# Binding a DUF5615 domain: a tryptophan and its neighbours

A tryptophan on one of the target's helices offers a binder both a broad aromatic face to pack against and a ring NH for hydrogen bonding. The target is a DUF5615 domain-containing protein from a Chloroflexota bacterium, and the binder is a 63-residue minibinder. All structures and effects described here come from computational prediction, and none has been confirmed by experiment.

Target sequence: MRRRPGRDRARLPGSSACIGLGQVRFLVDFNVGRAVADYLRQAGHDTVFVGDADPCMSDVEILLWAVREHRIVVTMDTDFGELVYHSGYPHSRVLLLRMPGARREMKIHIVGWILEHHAGDLPGHFCVFDAGVLRIR

Starting binder: SLQGAKETAFALITEIKKYTDDKELLSVLDAYHNFAKNSDDEEDVKSLIIQLIPTLERVIAEQ

Structure prediction before any mutation:
Amino acid sequence: MRRRPGRDRARLPGSSACIGLGQVRFLVDFNVGRAVADYLRQAGHDTVFVGDADPCMSDVEILLWAVREHRIVVTMDTDFGELVYHSGYPHSRVLLLRMPGARREMKIHIVGWILEHHAGDLPGHFCVFDAGVLRIR
Amino acid sequence: SLQGAKETAFALITEIKKYTDDKELLSVLDAYHNFAKNSDDEEDVKSLIIQLIPTLERVIAEQ
């Protein structure tokens, strides 16, 4: 029952070629939560979750990891956003969600909206979602 | 109640729409509306209400 010659799952010839176009890679900070990381992965984005590596990872370590691997940092930590903005490091690659009290489903819903409307705007930018507005810097 | 929370969220979304023609914000408000409409969890809708208040304050202040 092993082999079904007509059912090769890797048939889509463009799957490797399409990965490089418009594909955004993410690093999800611990305070955002695993559910957002899972959503991003299910949406087809290469995503790592800080909680799987080291939940105590410092903000500098997170930033260096994201730079090294060309990942967008998704965070809810305003202090992290200010660290990146004022550090003289490239502040590209950050999506700051200023959504105090938001539960996992709301975070997923807004991240989904951001991907639908602004995925191409996230690389190379410091983005802040606050009070219903996405600001791209 | 769940239905009461939904009605509050819808009323806030409607009120915010009176103060803005910003297509981006209108799109976010449609996403909020769909979230509330499809939710079966009162606490998720209450959390949305909390997110809507600063949005209303912002659009009023921008007048």
């Amino acid at each position: 029952m092993r082999r079904r010659p007509g059912r090769d799952r890797a048939r889509l010839p463009g799957s490797s070629a399409c990965i490089g176009l418009g594909q955004v890679r993410f690093l999800v900070d611990f305070n955002v939560g695993r559910a957002v990381a899972d959503y991003l992965r299910q949406a087809g984005h290469d995503t790592v979750f800080v909680g799987d590596a080291d939940p105590c990872m410092s903000d500098v370590e997170i930033l260096l990891w994201a730079v090294r691997e060309h990942r967008i940092v998704v965070t809810m930590d305003t202090d992290f956003g200010e660290l990146v903005y004022h550090s003289g490091y490239p502040h590209s690659r950050v999506l700051l969600l200023r959504m105090p009290g938001a539960r996992r489903e709301m975070k997923i819903h807004i991240v989904g909206w951001i991907l639908e409307h602004h995925a191409g705007d996230l690389p190379g930018h410091f983005c802040v979602f606050d009070a219903g507005v996405l600001r791209i810097r | 109640s769940l239905q009461g929370a939904k009605e509050t969220a819808f009323a806030l979304i409607t009120e915010i729409k009176k103060y803005t023609d910003d297509k981006e914000l209108l799109s976010v408000l449609d996403a909020y509306h769909n979230f509330a409409k499809n939710s079966d969890d009162e606490e998720d809708v209450k959390s949305l209400i909390i997110q809507l208040i600063p949005t209303l304050e912002r659009v009023i202040a921008e007048q």

The tryptophan is Trp113, and it shares its helical face with the target's Met106, His109 and Ile110. The binder's second helix lies along this face, while its third helix meets the target's loops around Pro100 and Ala131. Below, residues numbered up to 63 are the binder's, and higher numbers are the target's. Each mutant is compared with the parent sequence, meaning the best design up to that point.

## The helical face from Met106 to Trp113

Modeling suggests that, with leucine in place of Ala31, the binder gains affinity for the target. Alanine touches Trp113 and makes a backbone hydrogen bond to His109, whereas leucine packs against His109, Ile110 and Trp113 together. The longer nonpolar side chain probably fills space that a methyl group leaves empty, outweighing the loss of that hydrogen bond and of one from Ser27 to the target's His117. Leu31 enters the parent sequence.

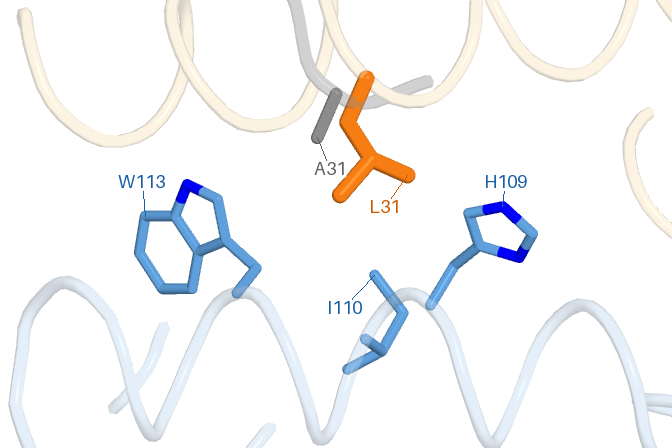
Leucine in place of Ala31 beside His109, Ile110 and Trp113, with the old side chain gray, the new one orange and target residues blue. Dashes in these pictures mark polar contacts in a single prediction; the description keeps to bonds found in a majority of the models.

Where isoleucine is put in place of Tyr32, predicted affinity falls sharply. Tyrosine rests on the target's Met106 and Ile110, and the mutant yields no reliable bound structure. A short, branched side chain may be unable to cover the surface that the flat ring does. Tyr32 stays.

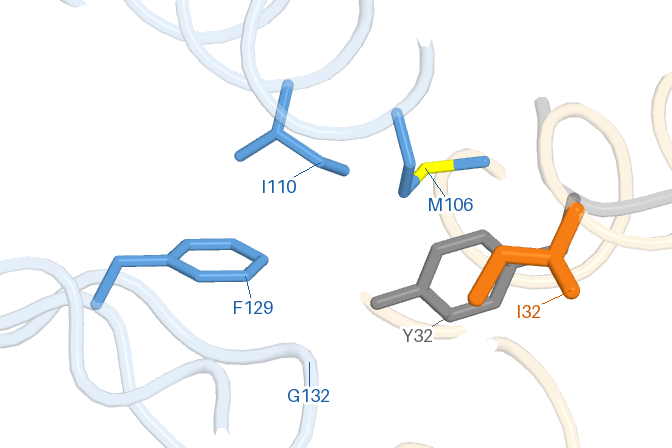
Isoleucine in place of Tyr32, with the target's Met106, Ile110, Phe129 and Gly132.

With methionine in place of Leu48, computed affinity decreases. Both side chains lie against the target's Met106, but in the mutant Ser47 loses its hydrogen bond to the Gly101 backbone and Ser27 no longer packs on Trp113. The longer, more flexible chain may seat the binder differently. Leucine is kept.

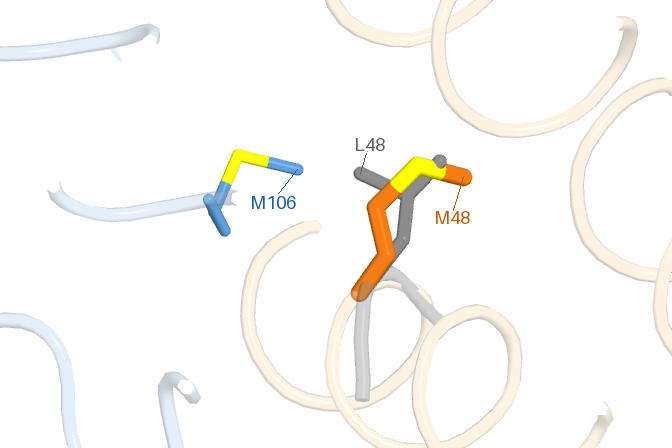
Methionine in place of Leu48, next to the target's Met106.

## The Ala131 loop and the neighbouring helices

The predicted effect of glycine in place of Pro54 is favorable. Either residue only grazes the target's Ala131. Nearby, Arg58 trades its packing on Val133 for a salt bridge with Asp130. Proline cannot donate a backbone hydrogen bond within a helix, so removing it may let the third helix settle, although glycine is itself a poor helix former. Gly54 is carried forward.

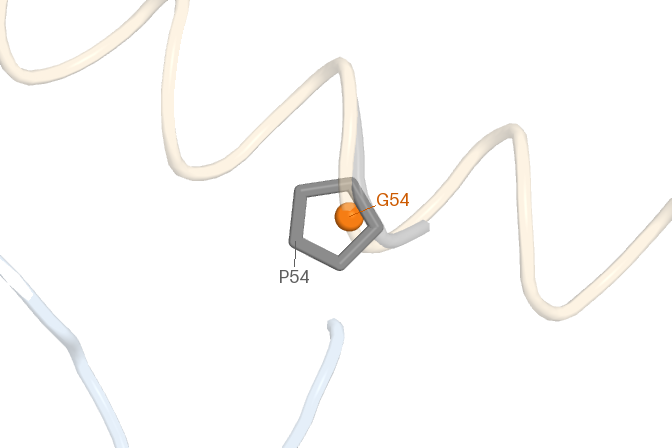
Glycine in place of Pro54, with no target residue near enough to be drawn.

If tyrosine is introduced in place of Leu31, together with methionine in place of Leu48, binding is expected to weaken greatly. The parent's leucines cover the Trp113 patch and Met106 respectively, but the mutant cannot be placed on the target with confidence. Tyrosine may be too bulky for position 31. Methionine at 48 was already unfavorable alone, however, so the ring's share of the loss is uncertain. Both leucines remain.

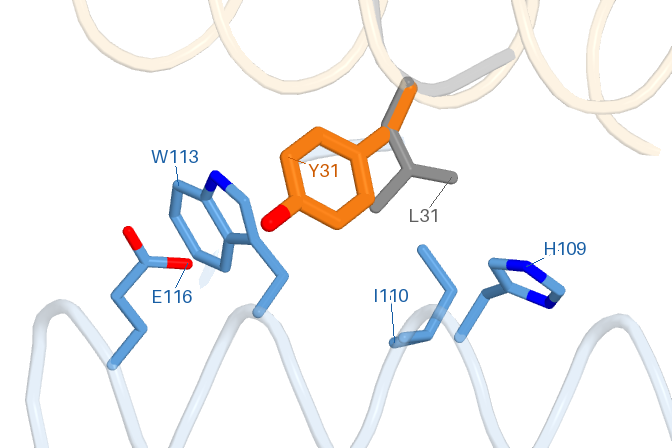
Tyrosine in place of Leu31, laid onto the earlier design's pose, with the target's His109, Ile110, Trp113 and Glu116.

Modeling indicates that, with alanine in place of Leu25 and valine in place of Thr55, the binder gains affinity. Leu25 packs against the target's Gly132, while alanine only brushes Gly132 and Val133. Valine keeps threonine's packing on Ala131 but lacks the hydroxyl that bonds to its backbone. Arg58 now bonds to that backbone and returns to Val133, giving up the Asp130 salt bridge. The loop may suit a nonpolar neighbour so long as its backbone finds another partner, but neither replacement can be credited separately. Both join the parent sequence.

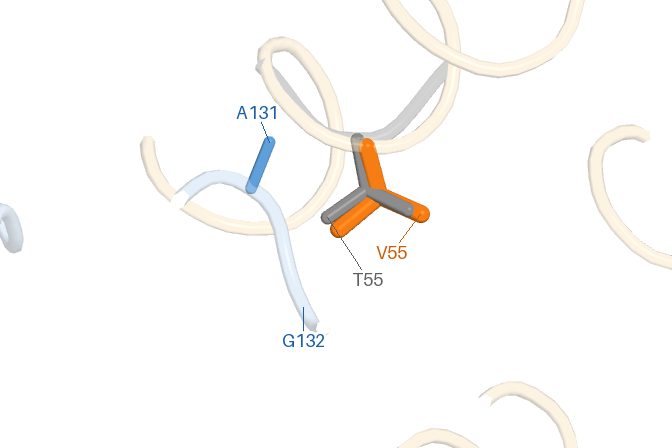
Valine in place of Thr55, beside the target's Ala131 and Gly132.

## Polar positions around the site

Where glutamate stands in place of Asp21, modelled affinity is preserved. Neither residue makes a lasting contact with the target from this binder loop, and the charge is unchanged, so the extra methylene presumably matters little. The parent keeps Asp21.

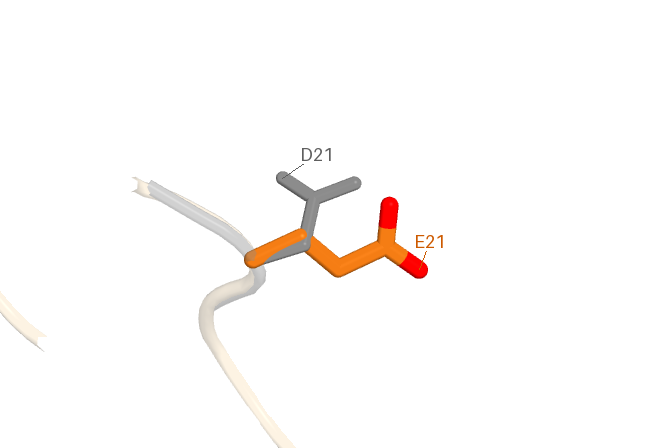
Glutamate in place of Asp21, with no target residue close enough to show.

With lysine in place of Ser27 and leucine in place of Tyr32, predicted affinity decreases steeply. In the parent, the small serine both touches and hydrogen bonds to Trp113, while tyrosine covers Met106 and Ile110. No dependable complex emerges for the mutant. The result echoes that of isoleucine at 32 and is consistent with a need for the ring, though lysine may also crowd Trp113. Neither replacement is kept.

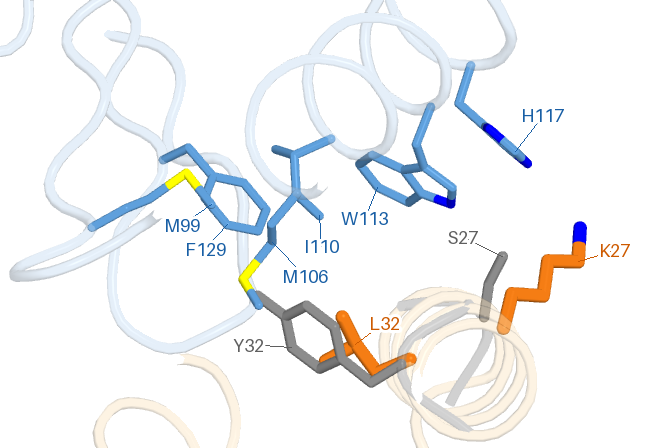
Leucine in place of Tyr32 and lysine in place of Ser27, laid onto the earlier design's pose, with the target's Met99, Met106, Ile110, Trp113, His117 and Phe129.

The computed effect of asparagine in place of Asp44, combined with tyrosine in place of Gln51, is strongly detrimental. Asp44 forms a salt bridge with the target's Arg103, and Gln51 lies against Met99 and Met106 while hydrogen bonding to the Pro100 backbone. The mutant's bound arrangement is too uncertain to interpret. Asparagine removes the negative charge and tyrosine puts a rigid ring where a slender amide fits, so either could be responsible. The parent is unchanged.

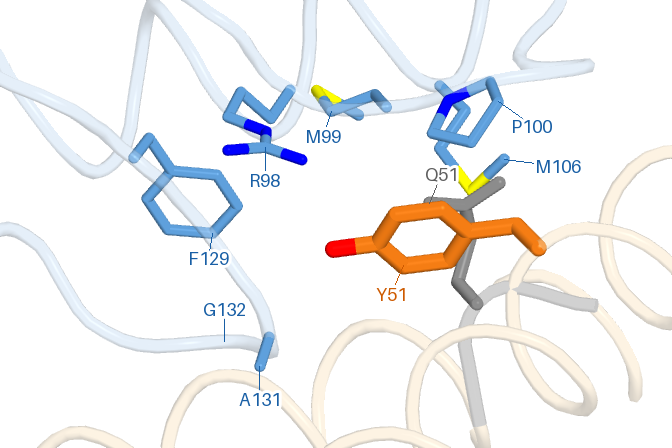
Tyrosine in place of Gln51, among the target's Arg98, Met99, Pro100, Met106, Phe129, Ala131 and Gly132.

## Met106 and the two flanks of the site

If tryptophan is introduced in place of Leu48, binding is predicted to become much weaker. Tryptophan still reaches the target's Met106, but Tyr32 and Phe35 both lose touch with that methionine, and Ser47 loses its bond to Gly101. The large ring seems to make its own contact at its neighbours' expense. Leu48 is retained.

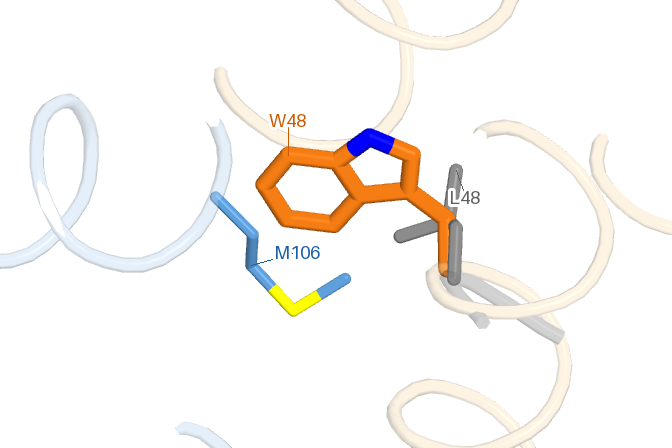
Tryptophan in place of Leu48, against the target's Met106.

Modeling suggests that, with aspartate in place of Glu24 and methionine in place of Phe35, the binder loses considerable affinity. Aspartate keeps the hydrogen bond to the target's His118 and the contact with Trp113, but no longer packs on the histidine. Methionine holds Met106 and His109 while missing Glu105, which phenylalanine reaches. Leu31 also slips off Ile110. Thinner packing at both positions is a plausible cause, though their contributions cannot be separated. The mutant is set aside.

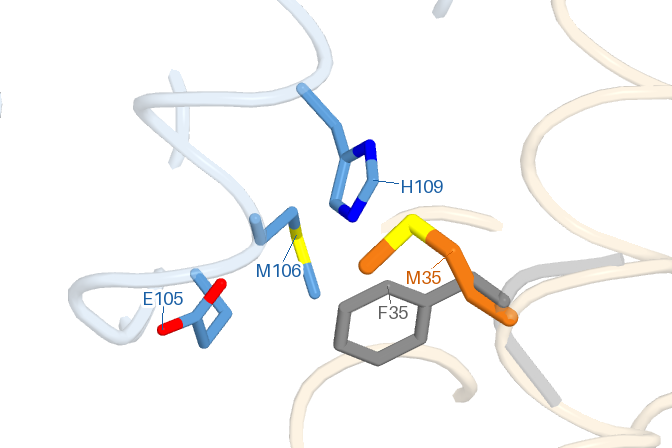
Methionine in place of Phe35, with the target's Glu105, Met106 and His109.

Where glutamine is put in place of Arg58, predicted affinity slips. Arginine packs on the target's Ala131 and Val133 and hydrogen bonds to the Ala131 backbone, whereas glutamine keeps only the packing on Ala131. It is probably too short to do both jobs. Arg58 stays.

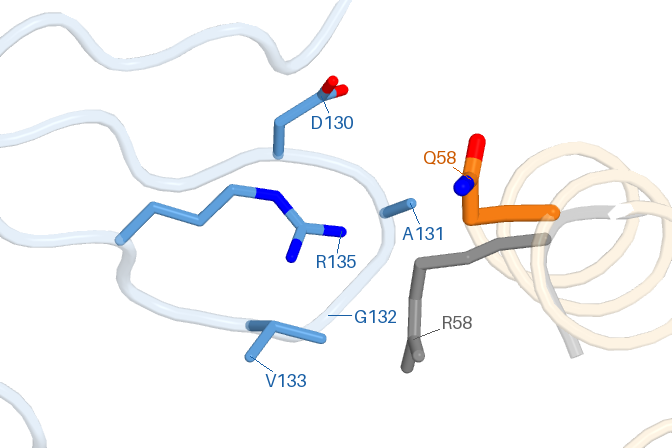
Glutamine in place of Arg58, near the target's Asp130, Ala131, Gly132, Val133 and Arg135.

With tyrosine in place of Leu48, modelled affinity decreases markedly. Contact with Met106 survives again, but Phe35 leaves the target's Glu105, and Ser47 loses both its bond to Gly101 and its packing on Arg103. As with tryptophan, a ring here appears to push neighbouring residues off the target. The parent keeps leucine.

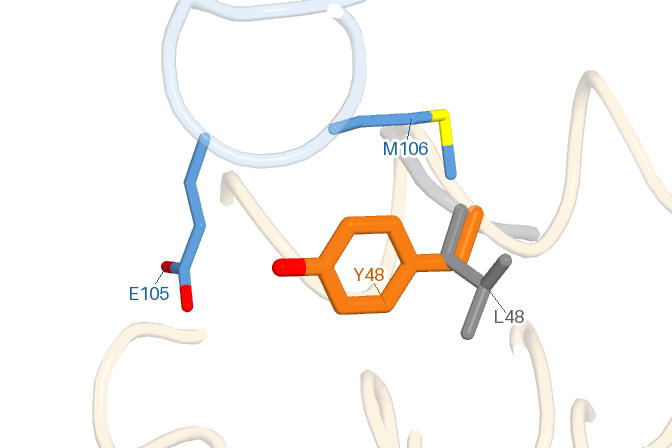
Tyrosine in place of Leu48, with the target's Glu105 and Met106.

## From the periphery to Met106

The predicted effect of lysine in place of Ile60 is favorable. Neither side chain contacts the target consistently, so the interface does not explain the gain. Lysine may suit the binder's own helix better, but that is conjecture. Lys60 enters the parent sequence.

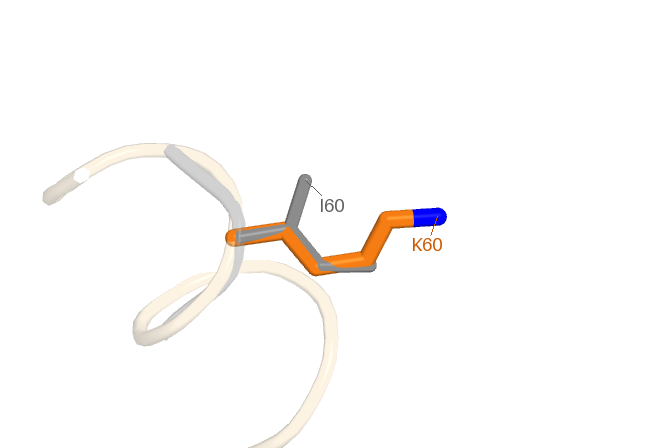
Lysine in place of Ile60, with no target residue near enough to appear.

If glycine is introduced in place of Ala25, binding is expected to stay about the same. Alanine's faint contact with the target's Gly132 and Val133 disappears, as does the packing of Val28 on Phe129. The methyl group apparently contributes little, but removing it brings no advantage, and Ala25 remains.

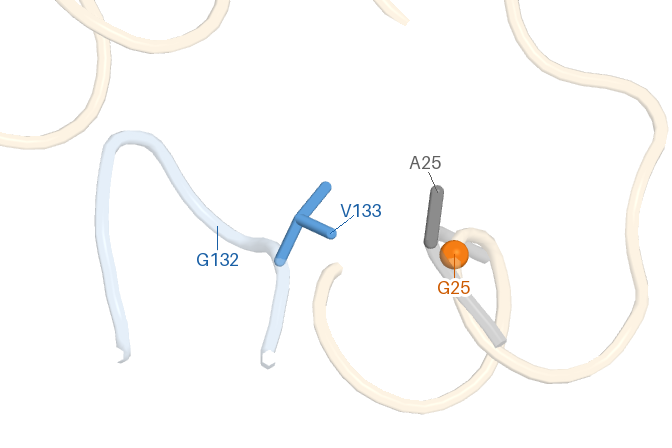
Glycine in place of Ala25, near the target's Gly132 and Val133.

Modeling indicates that, with isoleucine in place of Leu48, the binder loses affinity. Isoleucine still packs on the target's Met106, and Ile50 even gains contact with Pro100, so the contacts alone do not account for the loss. Because methionine, both aromatic residues and leucine's own isomer all fare worse, this position probably selects for shape as well as nonpolar character. Leu48 stays.

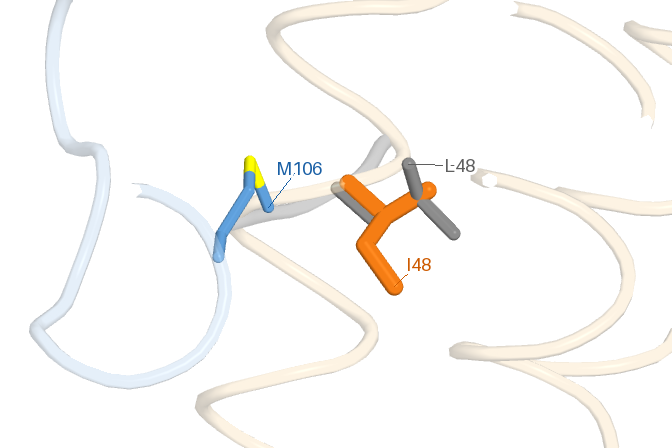
Isoleucine in place of Leu48, beside the target's Met106.

## The whole interface

The best design carries Ala25, Leu31, Gly54, Val55 and Lys60. Its interface is modelled with confidence, and it is predicted to bind far better than the starting binder.

Final binder: SLQGAKETAFALITEIKKYTDDKEALSVLDLYHNFAKNSDDEEDVKSLIIQLIGVLERVKAEQ

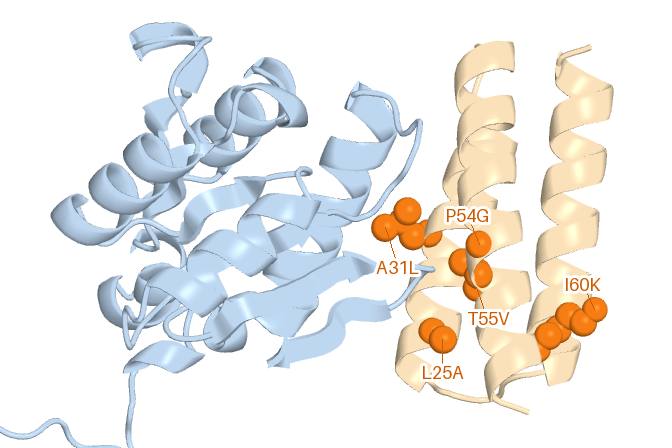
The final complex, with the target pale blue, the binder pale orange and the side chains that differ from the start as orange spheres.

The predictions favor close nonpolar packing on the target's helical face. Leucine at binder position 31 spans His109, Ile110 and Trp113, with Val28 alongside. Tyr32, Phe35 and Leu48 surround Met106, and the evidence is clearest for tyrosine at 32 and leucine at 48.

Around this core, the favored design holds Trp113 with Ser27 and His118 with Glu24. It meets the target's Arg103 with Asp41 and Asp44, and Arg135 with Glu62. Ser47, Gln51 and the long Arg58 hydrogen bond to the target's loop backbones. Among these polar residues, only Arg58 is tested alone. Near the Ala131 loop, the predictions favor glycine over proline at 54, and a small residue at 25 together with valine at 55. Away from the target, they prefer lysine to isoleucine at 60.

The computed results argue against aromatic bulk at 48, and even against methionine or isoleucine there. They also disfavor an aliphatic replacement for Tyr32 and glutamine at 58. Tyrosine at 31 or 51, lysine at 27, asparagine at 44, aspartate at 24 and methionine at 35 call for caution, with the caveat that each appears only in an unfavorable pair.